The target is the tRNA-binding domain of the phenylalanine--tRNA ligase beta subunit from Xanthomonas axonopodis pv. citri.

Target sequence: GESLGQVVVARIVEAVRHPEADRLQVCSVDAGQGELMQIVCGAPNARAGLVAPLALVGAKIGELTITAAKLRGVASNGMLCSAKELGLDSDASGLFELPDDAPVGQALA

Starting antibody Fv, numbered sequentially along each chain: VH: QVQLQESGPGLVKPSETLSLTCTVSGFSFKNLVWHWVRQAPGKGLEWLGVIWATGFANYNTPFTSRLTISVDTSKNQFSLKLSSVTAADTAVYYCARSVDGALDHWGQGTLVTVSS VL: EIVLTQSPDFQSVTPKEKVTITCRASQSVYKLLHWYQQKPDQSPKLLIKHATTLESGIPSRFSGSGSGTDFTLTINSLEAEDAATYYCQQSDSTPRTFGQGTKLEIK

The two are predicted to dock like this:
Amino acid sequence: GESLGQVVVARIVEAVRHPEADRLQVCSVDAGQGELMQIVCGAPNARAGLVAPLALVGAKIGELTITAAKLRGVASNGMLCSAKELGLDSDASGLFELPDDAPVGQALA
Amino acid sequence: QVQLQESGPGLVKPSETLSLTCTVSGFSFKNLVWHWVRQAPGKGLEWLGVIWATGFANYNTPFTSRLTISVDTSKNQFSLKLSSVTAADTAVYYCARSVDGALDHWGQGTLVTVSS
Amino acid sequence: EIVLTQSPDFQSVTPKEKVTITCRASQSVYKLLHWYQQKPDQSPKLLIKHATTLESGIPSRFSGSGSGTDFTLTINSLEAEDAATYYCQQSDSTPRTFGQGTKLEIK
């Protein structure tokens, strides 16, 4: 089974265009982990101030285990998630938007 | 309290490199996002670029060939180098931090004049 | 890049009056639009973040409205200390951009 205990509420603090990929953004993310996390994201709704689920390194999303990676040369230390990735519905068109006042750092499970 | 202070030479010769450092106190350095902004005398504000504690930086398009922003997290500092300067680079240079896209704290600014 | 156009460029105003300043973006910036006040020889100061949210410590006579492309900063019952230049700034796209500024003077 999947563990959503490694999926936490996160806030995108800043997002800028990836220098090598026009469809990607490099996001600075507060996930209550003591430091801002760098996450590369291709979702069209990724923007500063958005609260969304973040799968931490080690989280299992379906068959995928989240690892630290480089995407087009830029480090990414987790994955911001759509509703489909969380198993909540079929919508994968963008990040699952959580309420603005959702408690950053709290596990979704 | 987070405080930002710019430092560096106030006079730079044309064709040389303008170099500034922003020192941050109050210590959320790794939890915040850091920017450089400038303002030519009598003109508006111009965003230069951003850097994160990871060292990731992004620059305003006209500056991509001349501008480097860097970070030294051990000193709570981030820096700007702008090469090949001309009189058009004369400005007050501000460092600033952002949260959720908004620039909520600014340094006092330092005037850099490019002159022979 | 997203161009922000403010209106007016300059306005001379009487204390106690209501002042509105507009900012129009060349494409939607959603609510990622922020307002700053800058007095002579001072750093900019954040007034309003995310179009409508008043920054802590800013007097309640300041308010912001709008989303998408059209935004307004309102000063209800202007005070003499509000004489300054006001800038909008978007954080939706790279590069970040500022409006050209609106200078308010007191009659």

All structures and binding outcomes described here came from computation, and none was measured.

## Round 1: heavy N31R and F56I

With heavy N31R in CDR-H1 and heavy F56I in CDR-H2, the antibody was predicted to bind far more weakly than the starting design, which remained the baseline. Heavy N31 had only grazed target G34, E35 and L36, whereas the heavy F56 ring had rested on a nonpolar patch of target V16, P19, V26 and V74. The variant could not be placed reliably. Isoleucine may have covered that patch poorly, but this round alone could not separate the changes.

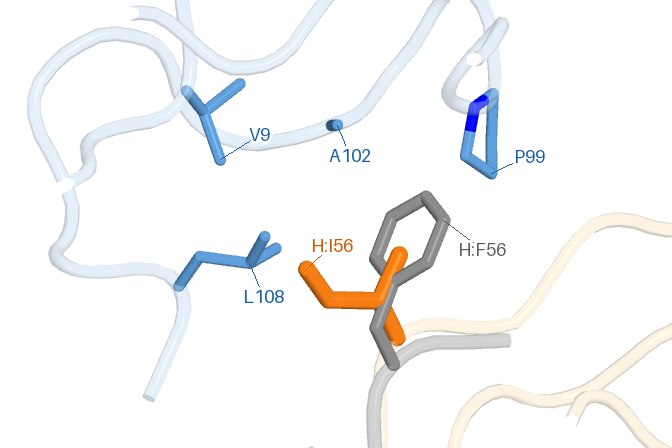
Heavy F56I, with the old binder laid onto the new pose, showing the old side chain in gray, the new in orange and target V9, P99, A102 and L108 in blue. Here and below, any dashes link polar atoms that lie close in one sampled model; the description keeps to bonds found in a majority of the models.

## Round 2: heavy D100I

Heavy D100I, in CDR-H3, made predicted binding much weaker. The aspartate had formed a salt bridge with target R11, packed against R11 and G49, and hydrogen-bonded backbone to backbone with target V13. No trustworthy pose emerged with isoleucine, plausibly because a hydrocarbon cannot complement the arginine's charge.

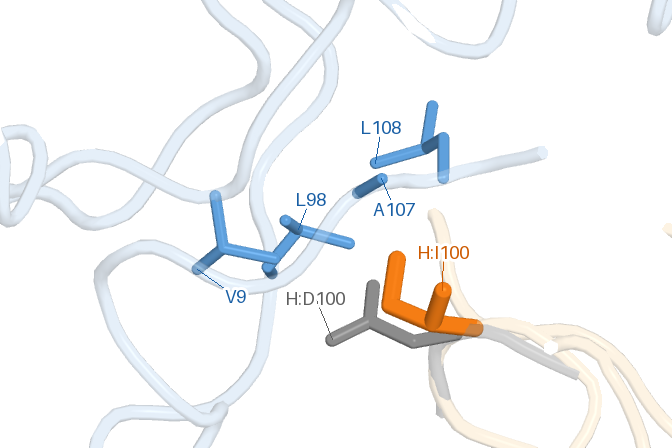
Heavy D100I with target V9, L98, A107 and L108, the old binder superposed on the new pose.

## Round 3: heavy N58V

The CDR-H2 variant heavy N58V was predicted to bind more weakly. Valine kept the asparagine's packing on target V16 but could not hydrogen-bond to the backbone of target R17. Heavy K30 also lost its packing on target E35, as did heavy W52 on target E14 and V16. The polar group seemed to help seat the loop.

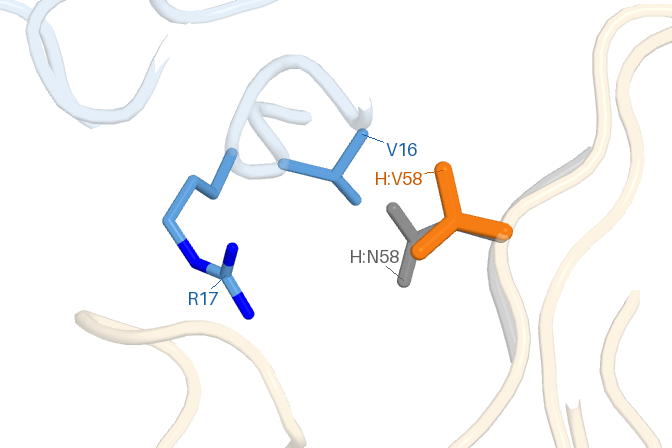
Heavy N58V beside target V16 and R17.

## Round 4: heavy N31F

Modelled binding fell sharply with heavy N31F. The asparagine's light contact with target G34, E35 and L36 gave way to a complex with no dependable arrangement. An aromatic ring may be a poor match beside a glycine and a glutamate, though the faint original contacts did not explain so large a loss.

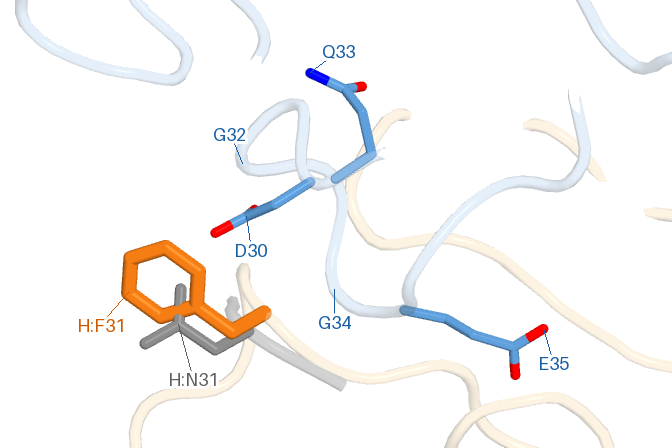
Heavy N31F with target D30, G32, Q33, G34 and E35, the old binder overlaid on the new pose.

## Round 5: heavy N31R

Carrying heavy N31R alone, the antibody was predicted to bind more tightly and became the baseline. Arginine packed against target G34, which asparagine had only brushed. Meanwhile heavy W52 traded its packing on target V16 and Q38 for a hydrogen bond to Q38. A flexible, positive side chain probably suited the loop bearing target E35. The result also pointed to heavy F56I as the damaging change in round 1.

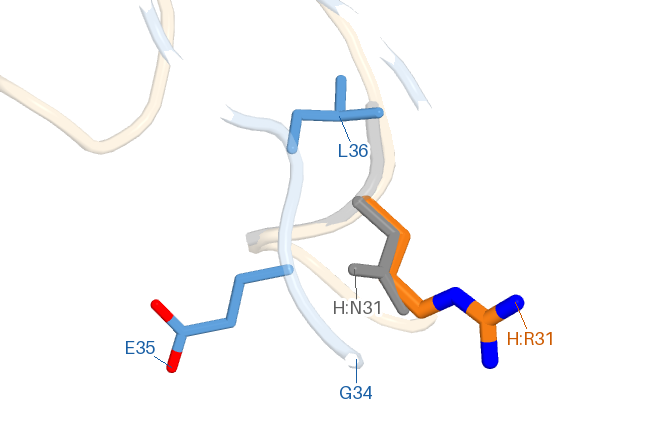
Heavy N31R beside target G34, E35 and L36.

## Round 6: heavy H35R

Heavy H35R, in CDR-H1, gave a design expected to bind far more weakly. The histidine had just reached target E14, and with arginine the pose became uncertain. Although arginine looks like a natural partner for that glutamate, light R96 already paired with it, so another long cation may have been crowded or repelled.

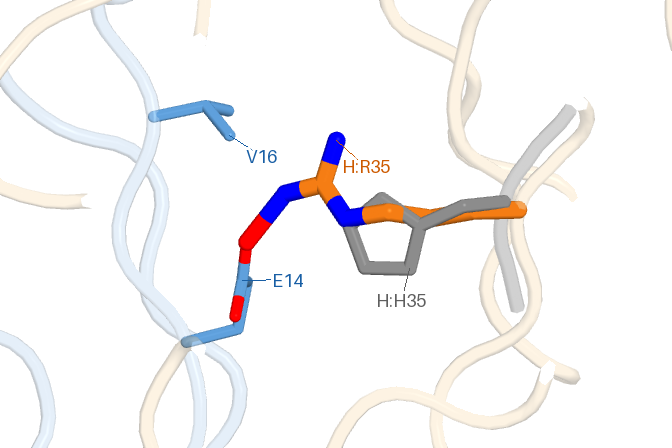
Heavy H35R with target E14 and V16.

## Round 7: heavy T54F

After heavy T54F in CDR-H2, computed binding was much weaker. Threonine had both packed against target Q38 and hydrogen-bonded to it. Phenylalanine removed the hydroxyl and added bulk, either of which might explain why no convincing complex formed.

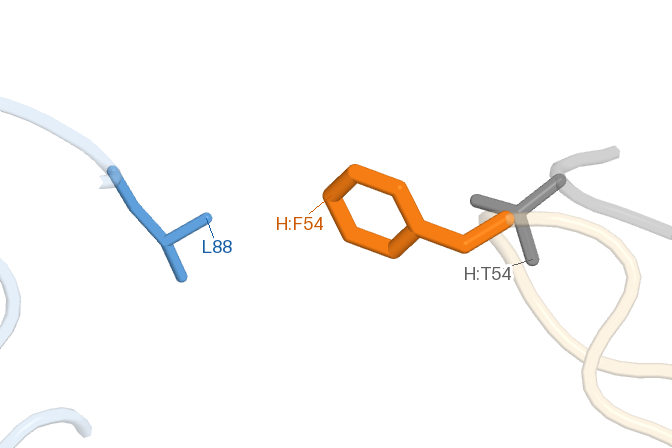
Heavy T54F with target L88, the old binder superposed on the new pose.

## Round 8: heavy R31N and F56I

Combining the reversion heavy R31N with heavy F56I greatly weakened predicted binding. In the baseline, the arginine had lain against target G34 and the phenylalanine against target V16, P19, V26 and V74. The variant had no reliable pose. Isoleucine had now fared badly with either residue at heavy position 31, suggesting that this patch needed the broad face of a ring.

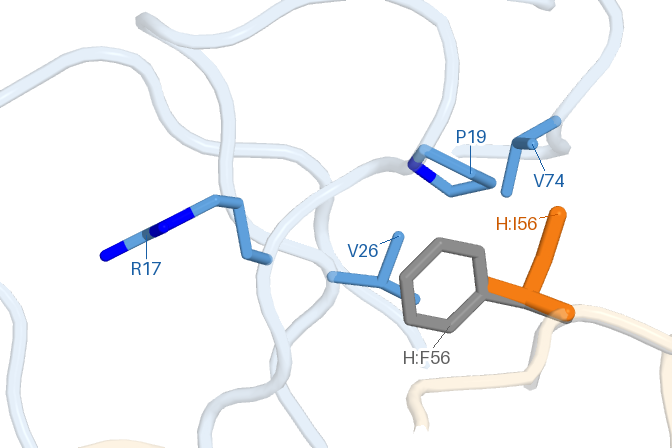
Heavy F56I with target R17, P19, V26 and V74, the old binder laid onto the new pose.

## Round 9: heavy W52S

The heavy W52S variant, altered in CDR-H2, was predicted to bind far more weakly. Tryptophan had covered the target strand at V26, C27 and S28 and hydrogen-bonded to target Q38. Serine was presumably too small to fill that space, and the antibody's placement became doubtful.

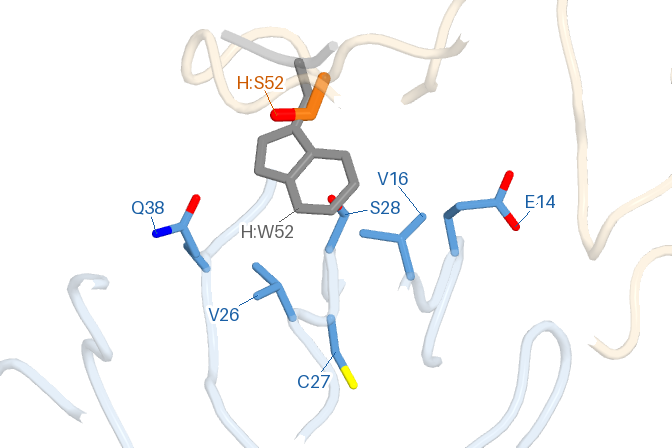
Heavy W52S with target E14, V16, V26, C27, S28 and Q38.

## Round 10: light T94Y

Light T94Y, in CDR-L3, brought a large drop in predicted affinity. Threonine had packed on target R17 and hydrogen-bonded to its backbone. Tyrosine carries its hydroxyl much farther out and may have been unable to keep that bond, but without a credible pose the cause stayed open.

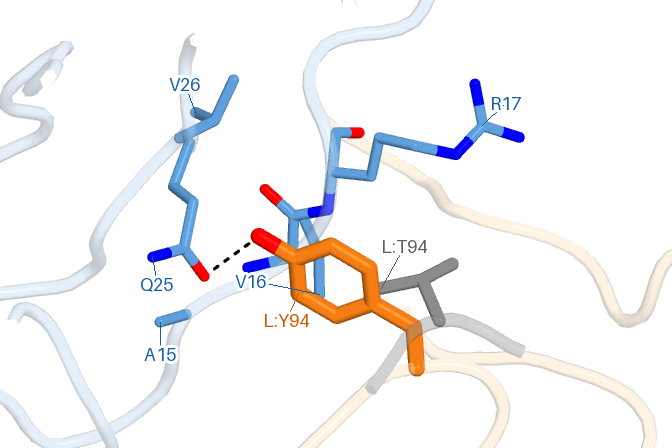
Light T94Y with target A15, V16, R17, Q25 and V26.

## Round 11: heavy W52F and light Y30R

With heavy W52F and, in CDR-L1, light Y30R, the design was predicted to bind more tightly, and both changes entered the baseline. Phenylalanine gave up the tryptophan's hydrogen bond to target Q38 but kept the packing on V26, C27 and S28 and extended it to V16 and Q38. Heavy V50 and light T94 also closed onto target V16.

Light R30 packed on target R47 as the tyrosine had, although this brought like charges together. The contacts made a snugger fit of the smaller ring the more attractive explanation, but neither change was tested alone.

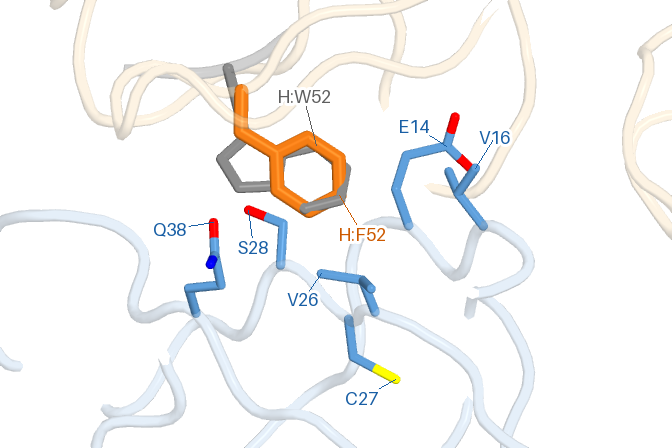
Heavy W52F among target E14, V16, V26, C27, S28 and Q38.

## Round 12: heavy L32N

Heavy L32N, in CDR-H1, tightened predicted binding slightly and was carried forward. Both leucine and asparagine merely skimmed target L36, while heavy V50, heavy F52 and light T94 lost their packing on target V16. The contacts did not account for the small gain.

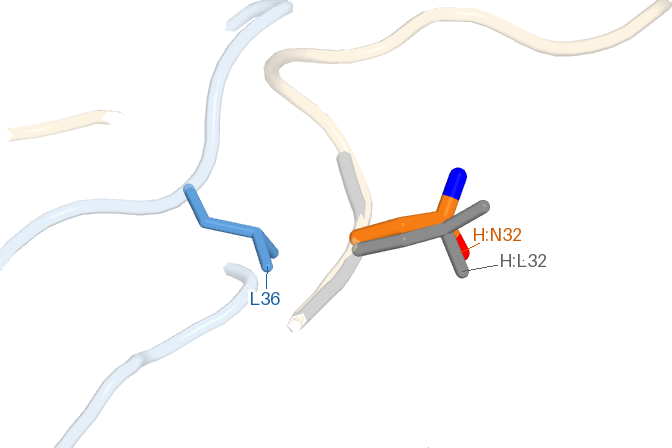
Heavy L32N near target L36.

## Round 13: heavy N58E and G101V

A design pairing heavy N58E with heavy G101V in CDR-H3 was predicted to bind much more weakly. Glutamate preserved the hydrogen bond to the target R17 backbone and added packing on V16. Valine touched target A48 but lacked the glycine's backbone hydrogen bonds to target V13 and E14.

New packing appeared around those two residues, but heavy K30 lost its salt bridge to target E35, and heavy F52 and F56 slipped off target Q38 and V16, respectively. A side chain at heavy position 101 may have prevented the backbones from approaching closely, although the glutamate could have shared the blame.

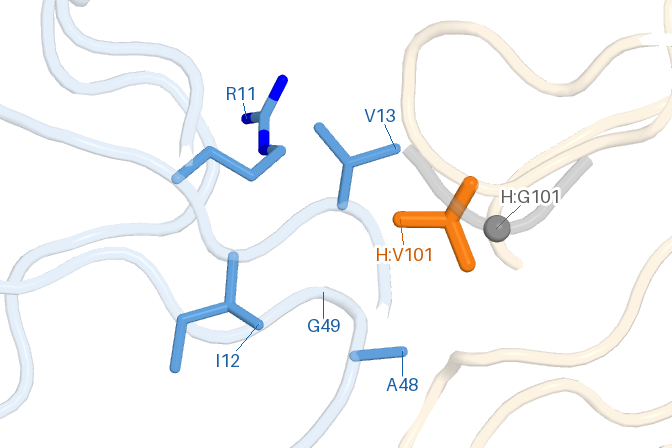
Heavy G101V with target R11, I12, V13, A48 and G49, the old binder overlaid on the new pose.

## Round 14: light T94W

Light T94W left predicted binding essentially unchanged, so the baseline kept threonine. Tryptophan packed on target V16 and R17 without the threonine's bond to the R17 backbone. Heavy V50 and F52 regained target V16, and target E14 gained a hydrogen bond from heavy H35 while losing that from heavy G101. Added packing apparently offset the polar loss, and bulk alone could not explain round 10.

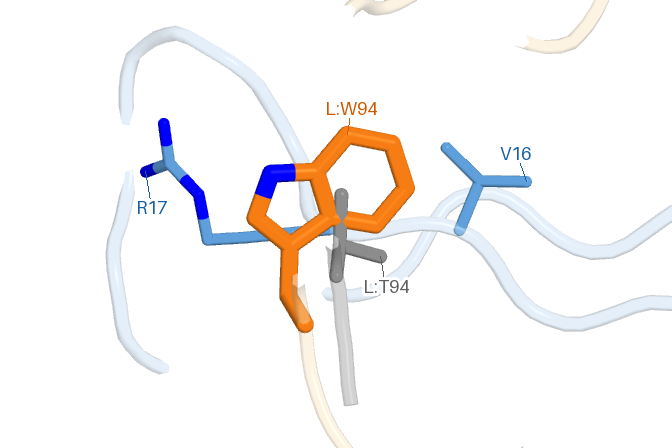
Light T94W beside target V16 and R17.

## Round 15: heavy H35N and N58I

Together, heavy H35N and N58I yielded an antibody predicted to bind more weakly. Heavy N35 lost the histidine's marginal contact with target E14, and heavy I58 packed on target V16 and P19 instead of bonding to the R17 backbone. Despite extra packing elsewhere, the backbone bond between heavy G101 and target V13 also disappeared. This echoed round 3, though the effect could not be assigned to either change.

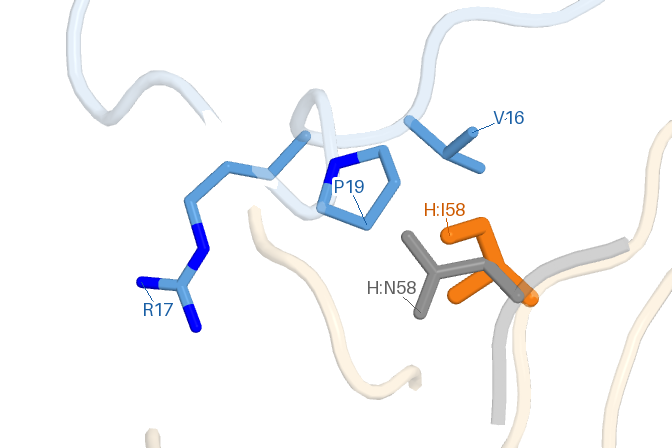
Heavy N58I with target V16, R17 and P19.

## Round 16: light T94Y

Tried on the current baseline, light T94Y weakened predicted binding, less severely than in round 10. Tyrosine hydrogen-bonded to target E14 and packed on A15 and V16, abandoning the threonine's hold on R17. Heavy N58 lost its bond to the target R17 backbone too, and packing shifted around heavy F52, S98 and D100. Tryptophan had stayed in touch with target R17, which may be why it was better tolerated.

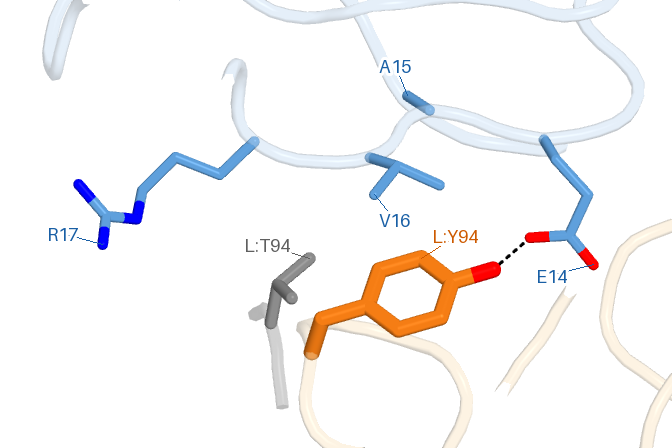
Light T94Y with target E14, A15, V16 and R17.

## The final design and what the target favors

The best design came from round 12. It carried heavy N31R, L32N and W52F with light Y30R, had a confidently modelled interface, and was predicted to bind far more tightly than the start.

Final sequence: VH: QVQLQESGPGLVKPSETLSLTCTVSGFSFKRNVWHWVRQAPGKGLEWLGVIFATGFANYNTPFTSRLTISVDTSKNQFSLKLSSVTAADTAVYYCARSVDGALDHWGQGTLVTVSS VL: EIVLTQSPDFQSVTPKEKVTITCRASQSVRKLLHWYQQKPDQSPKLLIKHATTLESGIPSRFSGSGSGTDFTLTINSLEAEDAATYYCQQSDSTPRTFGQGTKLEIK

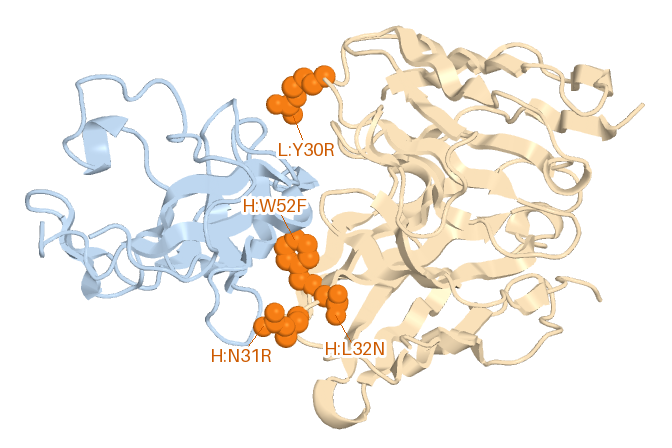
The whole final complex, with the target pale blue, the binder pale orange and side chains that differ from the start as orange spheres.

The predictions favored aromatic rings at heavy positions 52 and 56, covering the target strand from V26 to S28 and the neighboring V16, P19 and V74, with phenylalanine serving at both. Around these they favored well-placed polar groups: heavy T54 for target Q38, and heavy N58 and light T94 for the target R17 backbone, though tryptophan could stand in at light position 94.

Charge pairing completed the modelled site, with heavy D100 meeting target R11, light R96 meeting target E14 and heavy K30 meeting target E35. Arginine was preferred at heavy position 31 beside target G34, and glycine at heavy position 101 appeared to allow backbone pairing with target V13.

The predictions argued against replacing those rings with smaller, nonaromatic side chains, putting nonpolar residues at heavy positions 31, 54, 58 or 100, and placing arginine at heavy position 35 or tyrosine at light position 94. Less certainly, they also discouraged adding bulk at heavy position 101.